The target is an anti-sigma factor antagonist from Alteromonas sediminis: MIMHIVHQQKNDGYLTVKVSGEMDSSRCAKVQPTIETIIQNGAQATVELDMSRVTFLDSSGVGLIVFMFKRLKATGGDLKLHSVNGQPRELIELLRIDKAMDVSWTHKETHRLAS

The starting binder is a nanobody: QVQLAESGGGLVQPGGSLRLSCSASGGLSGPYIMGWYRQAPGKQRELVASIINTGDTFTNYADSVKGRFTISRDNVEKRVYLEMNNLKPEDTAVYYCNALLGSRNYWGQGTQVTVSS

Predicted starting complex, target first:
Amino acid sequence: MIMHIVHQQKNDGYLTVKVSGEMDSSRCAKVQPTIETIIQNGAQATVELDMSRVTFLDSSGVGLIVFMFKRLKATGGDLKLHSVNGQPRELIELLRIDKAMDVSWTHKETHRLAS
Amino acid sequence: QVQLAESGGGLVQPGGSLRLSCSASGGLSGPYIMGWYRQAPGKQRELVASIINTGDTFTNYADSVKGRFTISRDNVEKRVYLEMNNLKPEDTAVYYCNALLGSRNYWGQGTQVTVSS
């Protein structure tokens, strides 16, 4: 599966970006120019990253998310993660990324309880 | 492949301090995330602190340790520390070093921290 950025929509200080596929080392490297464009378009705005179709996240993917977060904060913007589910949710919860930035989960029985 | 070794645990009185250290060996290259987790008897392992390898430090702490614990790493990025101050009995647990490299989680053997008067 290839990582895709399939939709961008800007509205009054808000930029919604849909991401799909696997966020691993090779795929994250290939989308770097697009990420720079998102950061530029999101300057002084809130970027909401829709992760509903992201199926895999590793340390490289987390690094990319943190990179976007710091770059957006530096411009007066913000990054929010939206509709996180599956293995990406497990990793974000394990690392407590949701304590450091705004993260929302899919509402359908995706609550992760102690396993 | 990657091996983690913790040190610095022990018995300490309430209000005391400890410094945990974790060394990593065996091919820790590329983007990685390191952290400290703890497990008290009868409880699940929980995150204490994490540090992401970026230009600026990105750290995250459990609410129960904010202001008392500090995670840091050395200049060569192969060692991570947890400075624990104002220790409380509820901090008693086995503390584990963790490294996430790619999709692989690596864990140390754990070091016991006991806070008791």

The site combines a helical stretch of the target, from Ser59 to Lys70, with a largely hydrophobic patch around Leu91, Leu94, Leu95 and Ile97, plus nearby loop residues. Numbering is sequential along each chain and follows no antibody scheme. All structures and binding outcomes here come from a model, and none has been measured. Each step makes one replacement in the running best, initially the starting nanobody, and is judged against it.

What happens when p.Asp56Tyr puts an aromatic ring in the binder's CDR2? Predicted binding stays about the same. Tyrosine rests against target Lys70 as aspartate does, while the hydrogen bond from binder Tyr37 to the backbone of target Leu94 is lost. Binder Leu47 and Phe58 pick up contacts, but there is no net benefit, and Asp56 stays.

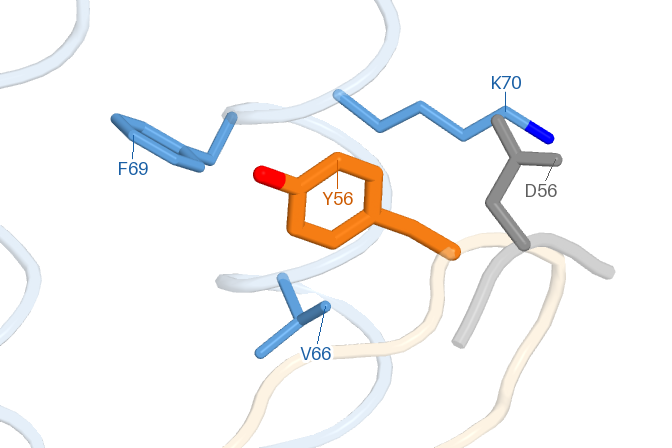
The replacement p.Asp56Tyr, with the old side chain in gray, the new one in orange, and target Val66, Phe69 and Lys70 in blue. In every panel, a dashed line is a polar contact in that particular model; the description keeps to bonds found in a majority of the models.

How does a ring fare elsewhere in CDR2, with p.Ser50Phe? It is predicted to strengthen binding. Serine only grazes target Leu95, whereas phenylalanine lies against both Leu95 and Ile97, probably covering hydrophobic surface that a small polar side chain leaves open. Phe50 joins the running best.

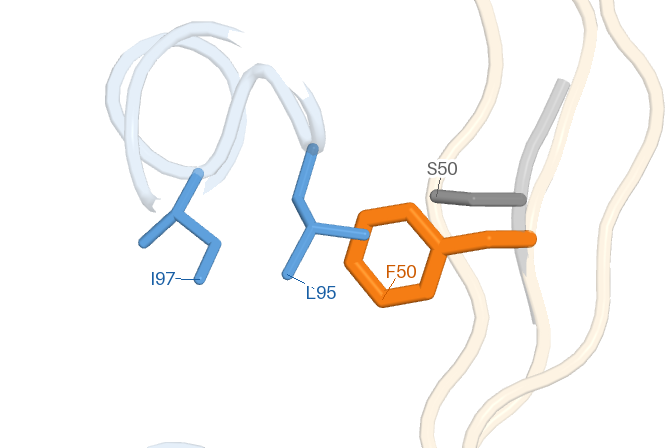
The replacement p.Ser50Phe beside target Leu95 and Ile97.

Does lengthening an acidic side chain, with p.Asp56Glu, matter? The calculation sees little difference, so Asp56 remains. Glutamate keeps the contact with target Lys70 and adds a salt bridge to it. Such a pairing may earn little when water already solvates both charges well.

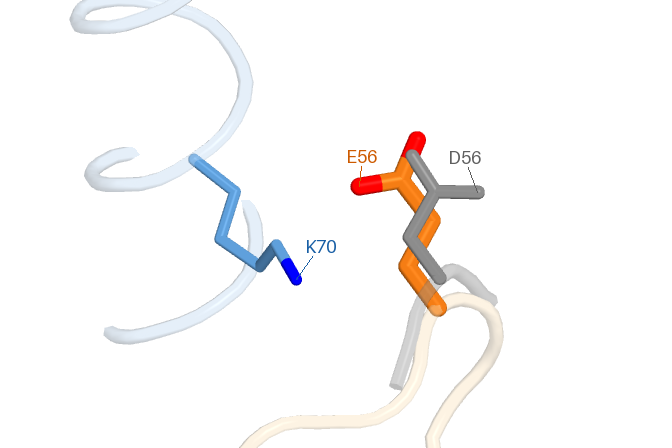
The replacement p.Asp56Glu beside target Lys70.

What if p.Phe50Leu trades the ring for an aliphatic side chain? The prediction is essentially unchanged, and Phe50 is kept. Leucine still meets target Leu95 but no longer reaches Ile97, and binder Ile52 loses touch with target Val66. This suggests that hydrophobic cover of Leu95 matters more than the ring itself.

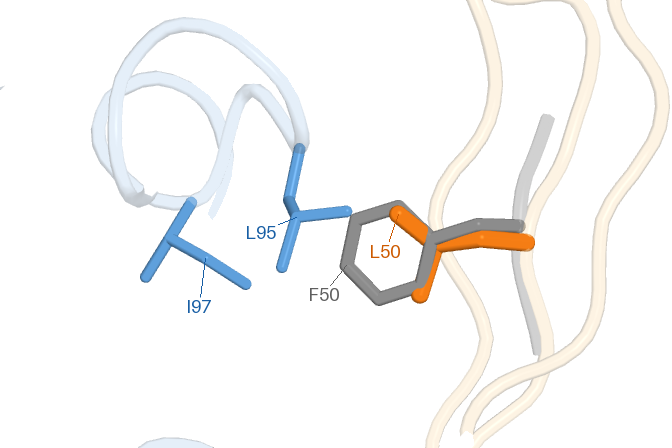
The replacement p.Phe50Leu with target Leu95 and Ile97.

In CDR3, what comes of p.Leu100Asn? It is predicted to weaken binding and is dropped. Leucine contacts target Ser59 and Leu91, while asparagine retains only Leu91, a nonpolar partner that probably suits an amide poorly. Nearby, binder Gly102 loses its backbone-to-backbone hydrogen bond with target Ser59 and gains a bond to Gln87. Contacts in CDR2 shift as well, so the cost may be spread out.

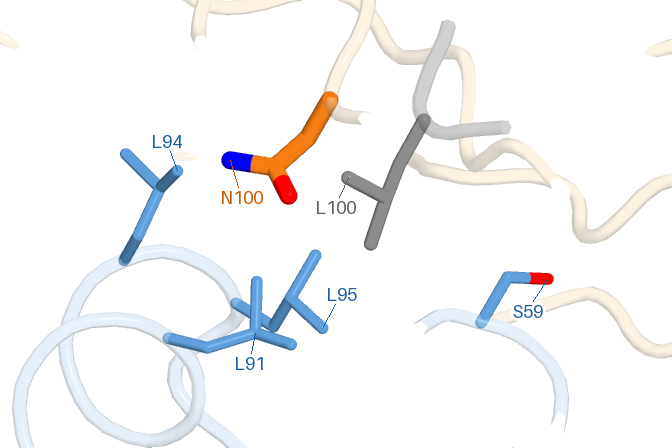
The replacement p.Leu100Asn among target Ser59, Leu91, Leu94 and Leu95.

And what of leucine's isomer, with p.Leu100Ile? The calculation favors it, and Ile100 enters the running best. The side chain gives up target Ser59 and Leu91 and settles against Leu95. Since size and hydrophobicity hardly change, shape is the likely reason: isoleucine branches closer to the backbone and places its bulk differently.

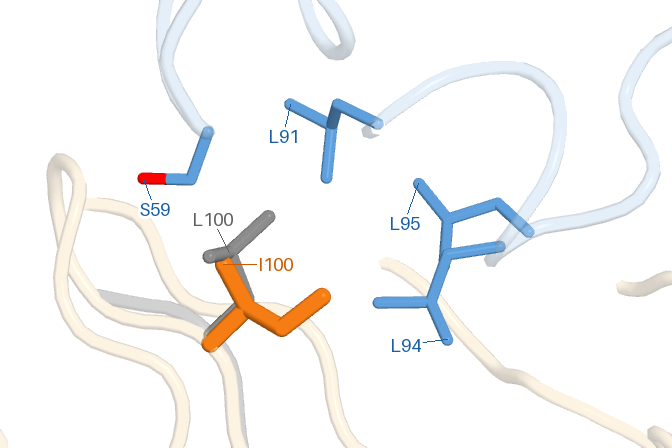
The replacement p.Leu100Ile among target Ser59, Leu91, Leu94 and Leu95.

How does the same position respond to a larger residue, with p.Ile100Tyr? Binding is predicted to weaken greatly, so Ile100 stays. Tyrosine contacts target Leu91 instead of Leu95. Its long, rigid ring and polar tip may fit poorly where a compact hydrocarbon sits comfortably.

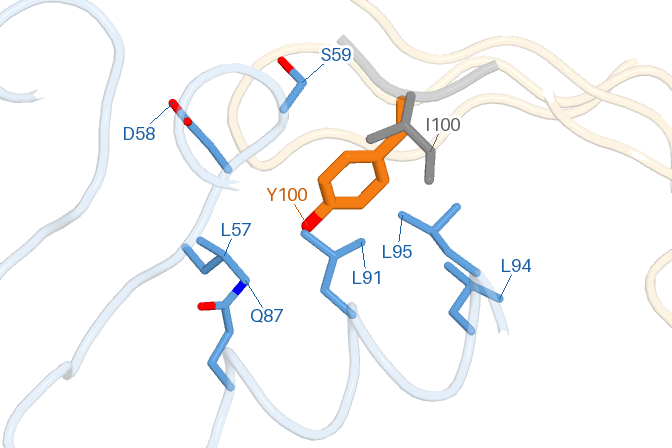
The replacement p.Ile100Tyr with surrounding target residues, including Ser59, Gln87, Leu91 and Leu95.

Back in CDR2, what does a negative charge do in p.Phe58Asp? It is disfavored by the calculation and is not kept. Phenylalanine spans target Val66, Phe69, Lys70 and Ala100. Aspartate holds on to Val66 and Lys70, forming a salt bridge with the lysine, but lets go of the rest. Hydrogen bonds also disappear between the binder's Thr57 backbone and target Lys70, and between binder Asn60 and the target's Arg96 backbone. The charge pair apparently cannot repay these losses.

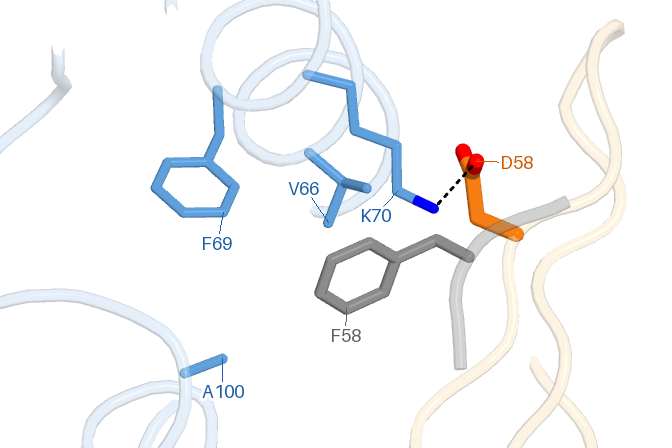
The replacement p.Phe58Asp with target Val66, Phe69, Lys70 and Ala100.

What about a positive charge in CDR3, with p.Asn105Arg? This replacement is predicted to weaken binding, and Asn105 remains. Asparagine just brushes target Leu94, while arginine makes fuller contact, so the contacts do not explain the result.

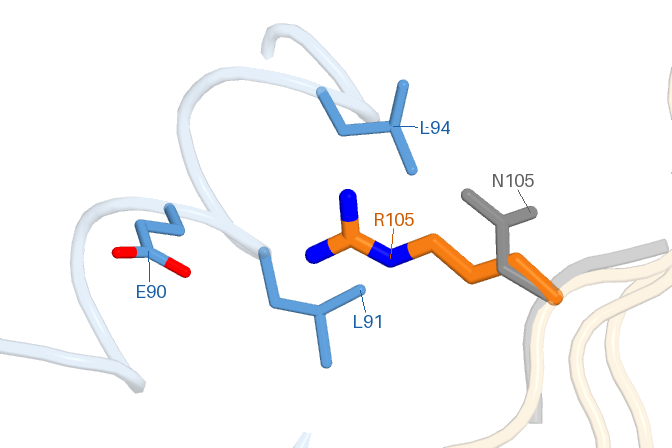
The replacement p.Asn105Arg near target Glu90, Leu91 and Leu94.

Where does p.Asp56Ile, a switch from acid to hydrocarbon, leave the design? It comes out about level in the calculation, and Asp56 is retained. Isoleucine adds target Phe67 to the existing Lys70 contact. With aromatic, acidic and aliphatic residues all faring alike, this binder position appears tolerant.

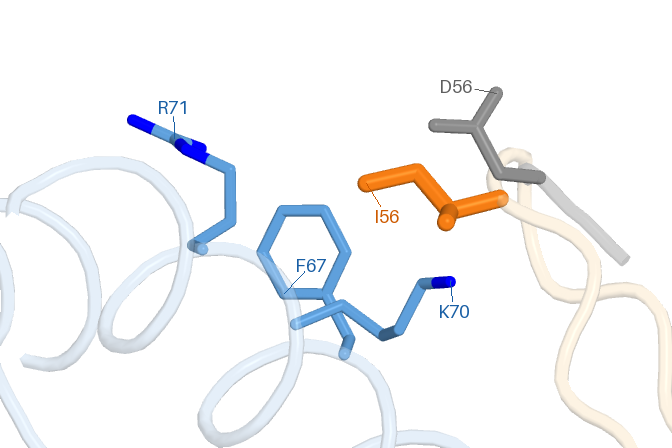
The replacement p.Asp56Ile near target Phe67, Lys70 and Arg71.

What follows when p.Gly102Asp gives a CDR3 glycine a side chain? The calculation disfavors it, so Gly102 stays. The backbone hydrogen bonds to target Ser59 survive, but the new carboxylate sits close to target Asp58. Repulsion between the negative charges is the likely cost.

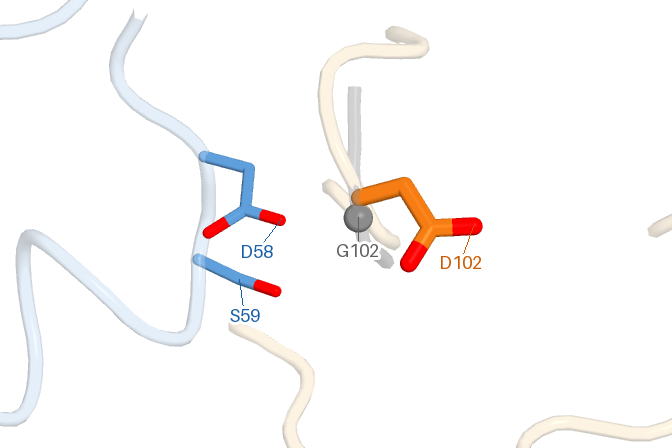
The replacement p.Gly102Asp beside target Asp58 and Ser59.

How does a flexible hydrophobic chain compare with a ring, in p.Phe58Met? Predicted binding weakens, and Phe58 is kept. Methionine touches target Val66 but gives up Phe69, Lys70 and Ala100. Hydrophobic character alone seems insufficient without the breadth of the ring.

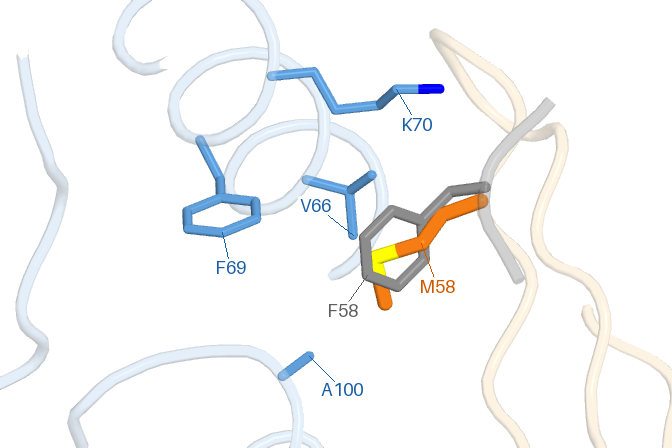
The replacement p.Phe58Met with target Val66, Phe69, Lys70 and Ala100.

What is the effect of p.Thr54Leu, also in CDR2? The calculation is indifferent, and Thr54 remains. Both residues lie against target Gly63, so the larger side chain finds no new partner.

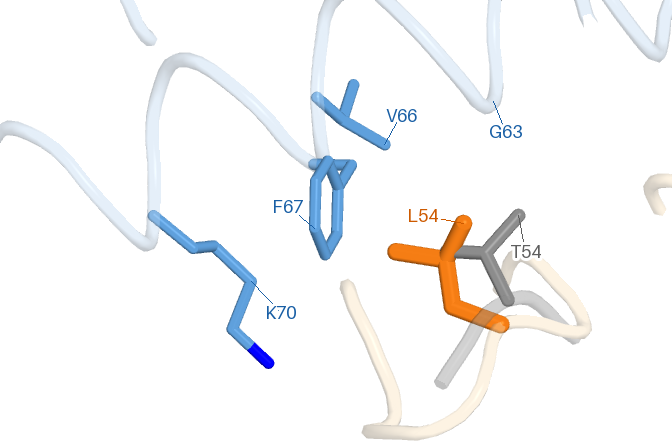
The replacement p.Thr54Leu near target Gly63, Val66, Phe67 and Lys70.

What does a small branched residue bring, with p.Phe58Val? It is strongly disfavored by the calculation and is discarded. Valine reaches target Val66 and Lys70 but misses Phe69 and Ala100. Binder Thr54 also parts from target Gly63, and the binder's Thr57 backbone loses its hydrogen bond to target Lys70, suggesting a disturbance that spreads along the loop.

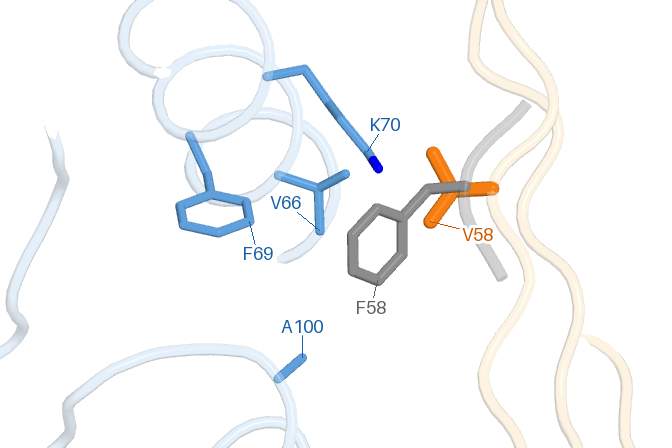
The replacement p.Phe58Val with target Val66, Phe69, Lys70 and Ala100.

Does an aromatic side chain alter things in p.Thr54Phe? Predicted binding holds roughly steady, and the running best keeps Thr54. Phenylalanine maintains the contact with target Gly63 and extends to Ser59. A longer list of neighbors need not mean a better design.

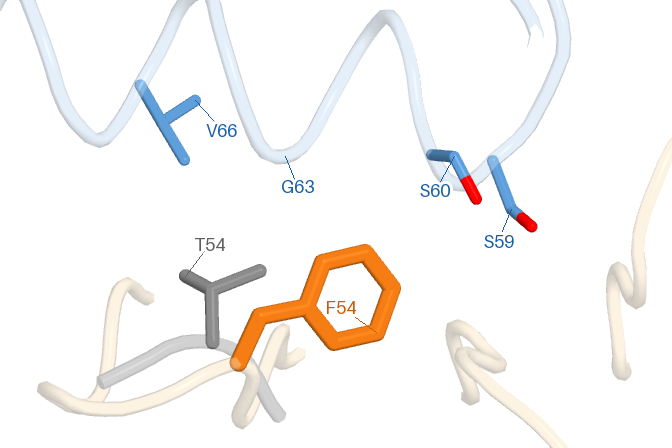
The replacement p.Thr54Phe near target Ser59, Ser60, Gly63 and Val66.

How does p.Phe58Ile fare, with one more carbon than valine? It is predicted to weaken binding sharply, so Phe58 stays. Isoleucine likewise keeps only target Val66 and Lys70, and the hydrogen bonds from binder Thr57 to target Lys70 and from binder Asn60 to target Arg96 are lost. Aspartate loses those bonds too at a smaller cost, so the contacts do not explain the severity. Branching next to the backbone, shared by valine and isoleucine, may be especially awkward here.

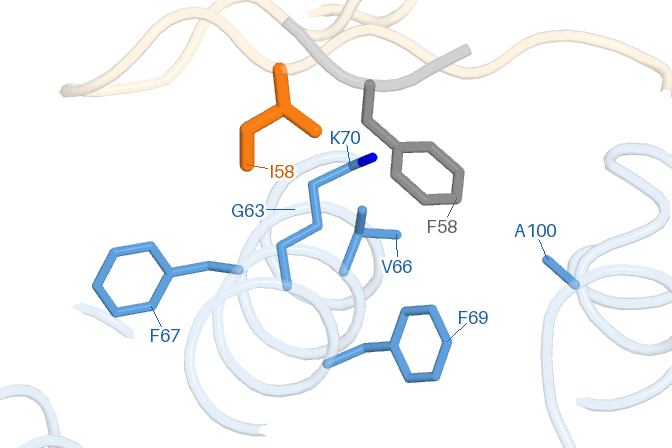
The replacement p.Phe58Ile with surrounding target residues, including Val66, Phe69, Lys70 and Ala100.

What happens when p.Phe50His swaps one ring for another? The calculation disfavors it, and Phe50 remains. Histidine touches target Leu95 and hydrogen bonds to its backbone, but loses Ile97. Because leucine also loses Ile97 without penalty, the likelier problem is burying a polar ring against hydrophobic surface.

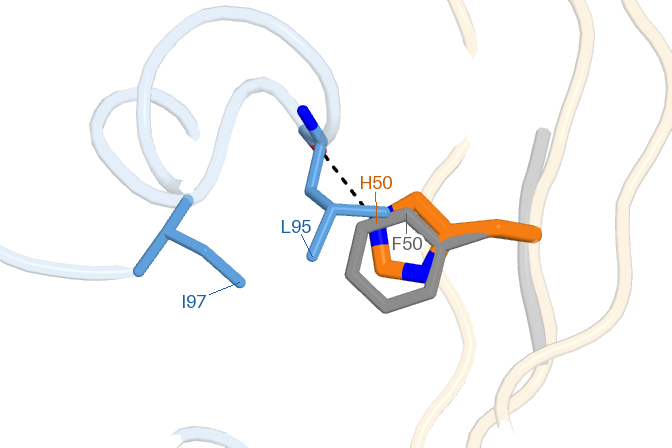
The replacement p.Phe50His beside target Leu95 and Ile97.

In CDR1, what results from p.Pro31Met? It is predicted to strengthen binding and joins the running best. Methionine preserves proline's backbone hydrogen bond to target Ser59 and its contact with Ser60, and also reaches Gly63. Elsewhere, binder Asp56 gains a salt bridge with target Lys70. Covering the helix where glycine leaves room is a plausible benefit, though removing proline may also let the loop settle differently.

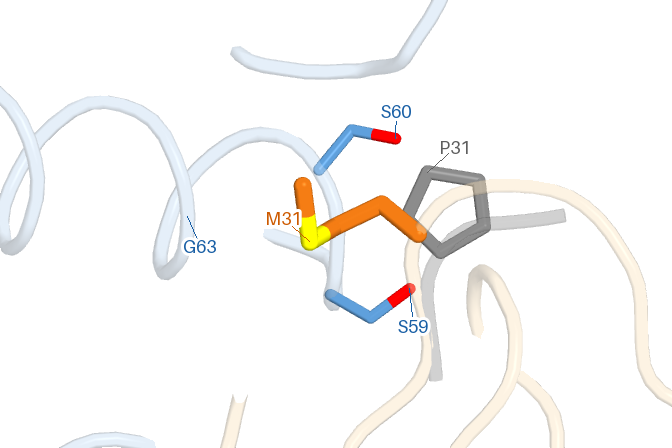
The replacement p.Pro31Met with target Ser59, Ser60 and Gly63.

The best design overall carries p.Pro31Met, p.Ser50Phe and p.Leu100Ile. The calculation favors it over the start by a wide margin and models its interface with confidence.

Its sequence is: QVQLAESGGGLVQPGGSLRLSCSASGGLSGMYIMGWYRQAPGKQRELVAFIINTGDTFTNYADSVKGRFTISRDNVEKRVYLEMNNLKPEDTAVYYCNAILGSRNYWGQGTQVTVSS

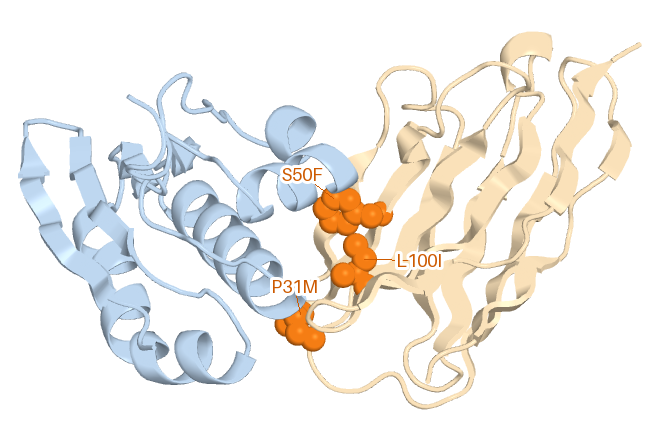
The whole final complex, with the target in pale blue, the binder in pale orange, and the side chains that differ from the start as orange spheres.

What, then, does this target want from a binder? The predictions favor well-shaped hydrophobic side chains. At binder position 58 they prefer phenylalanine, spread across target Val66, Phe69, Lys70 and Ala100, to every alternative tried. They favor phenylalanine or leucine at binder position 50, over target Leu95, and methionine at binder position 31, along target Ser60 and Gly63. Isoleucine is preferred at binder position 100, although its contact with target Leu95 is not evident in the final model, so that explanation remains tentative.

Around these residues, the modelled interface keeps hydrogen bonds from the backbones of binder Met31 and Gly102 to target Ser59, and from that of binder Thr57 to target Lys70. Binder Tyr37 and Asn60 bond to the target backbone from Leu94 to Arg96. Binder positions 54 and 56 accept varied side chains with no predicted gain.

The predictions argue against polar residues at binder positions 50 and 100, arginine at 105, and an acid at 102, where it faces target Asp58. They most strongly disfavor tyrosine at binder position 100 and valine or isoleucine at 58. In these calculations, a new salt bridge or hydrogen bond does not make up for giving away a good hydrophobic fit.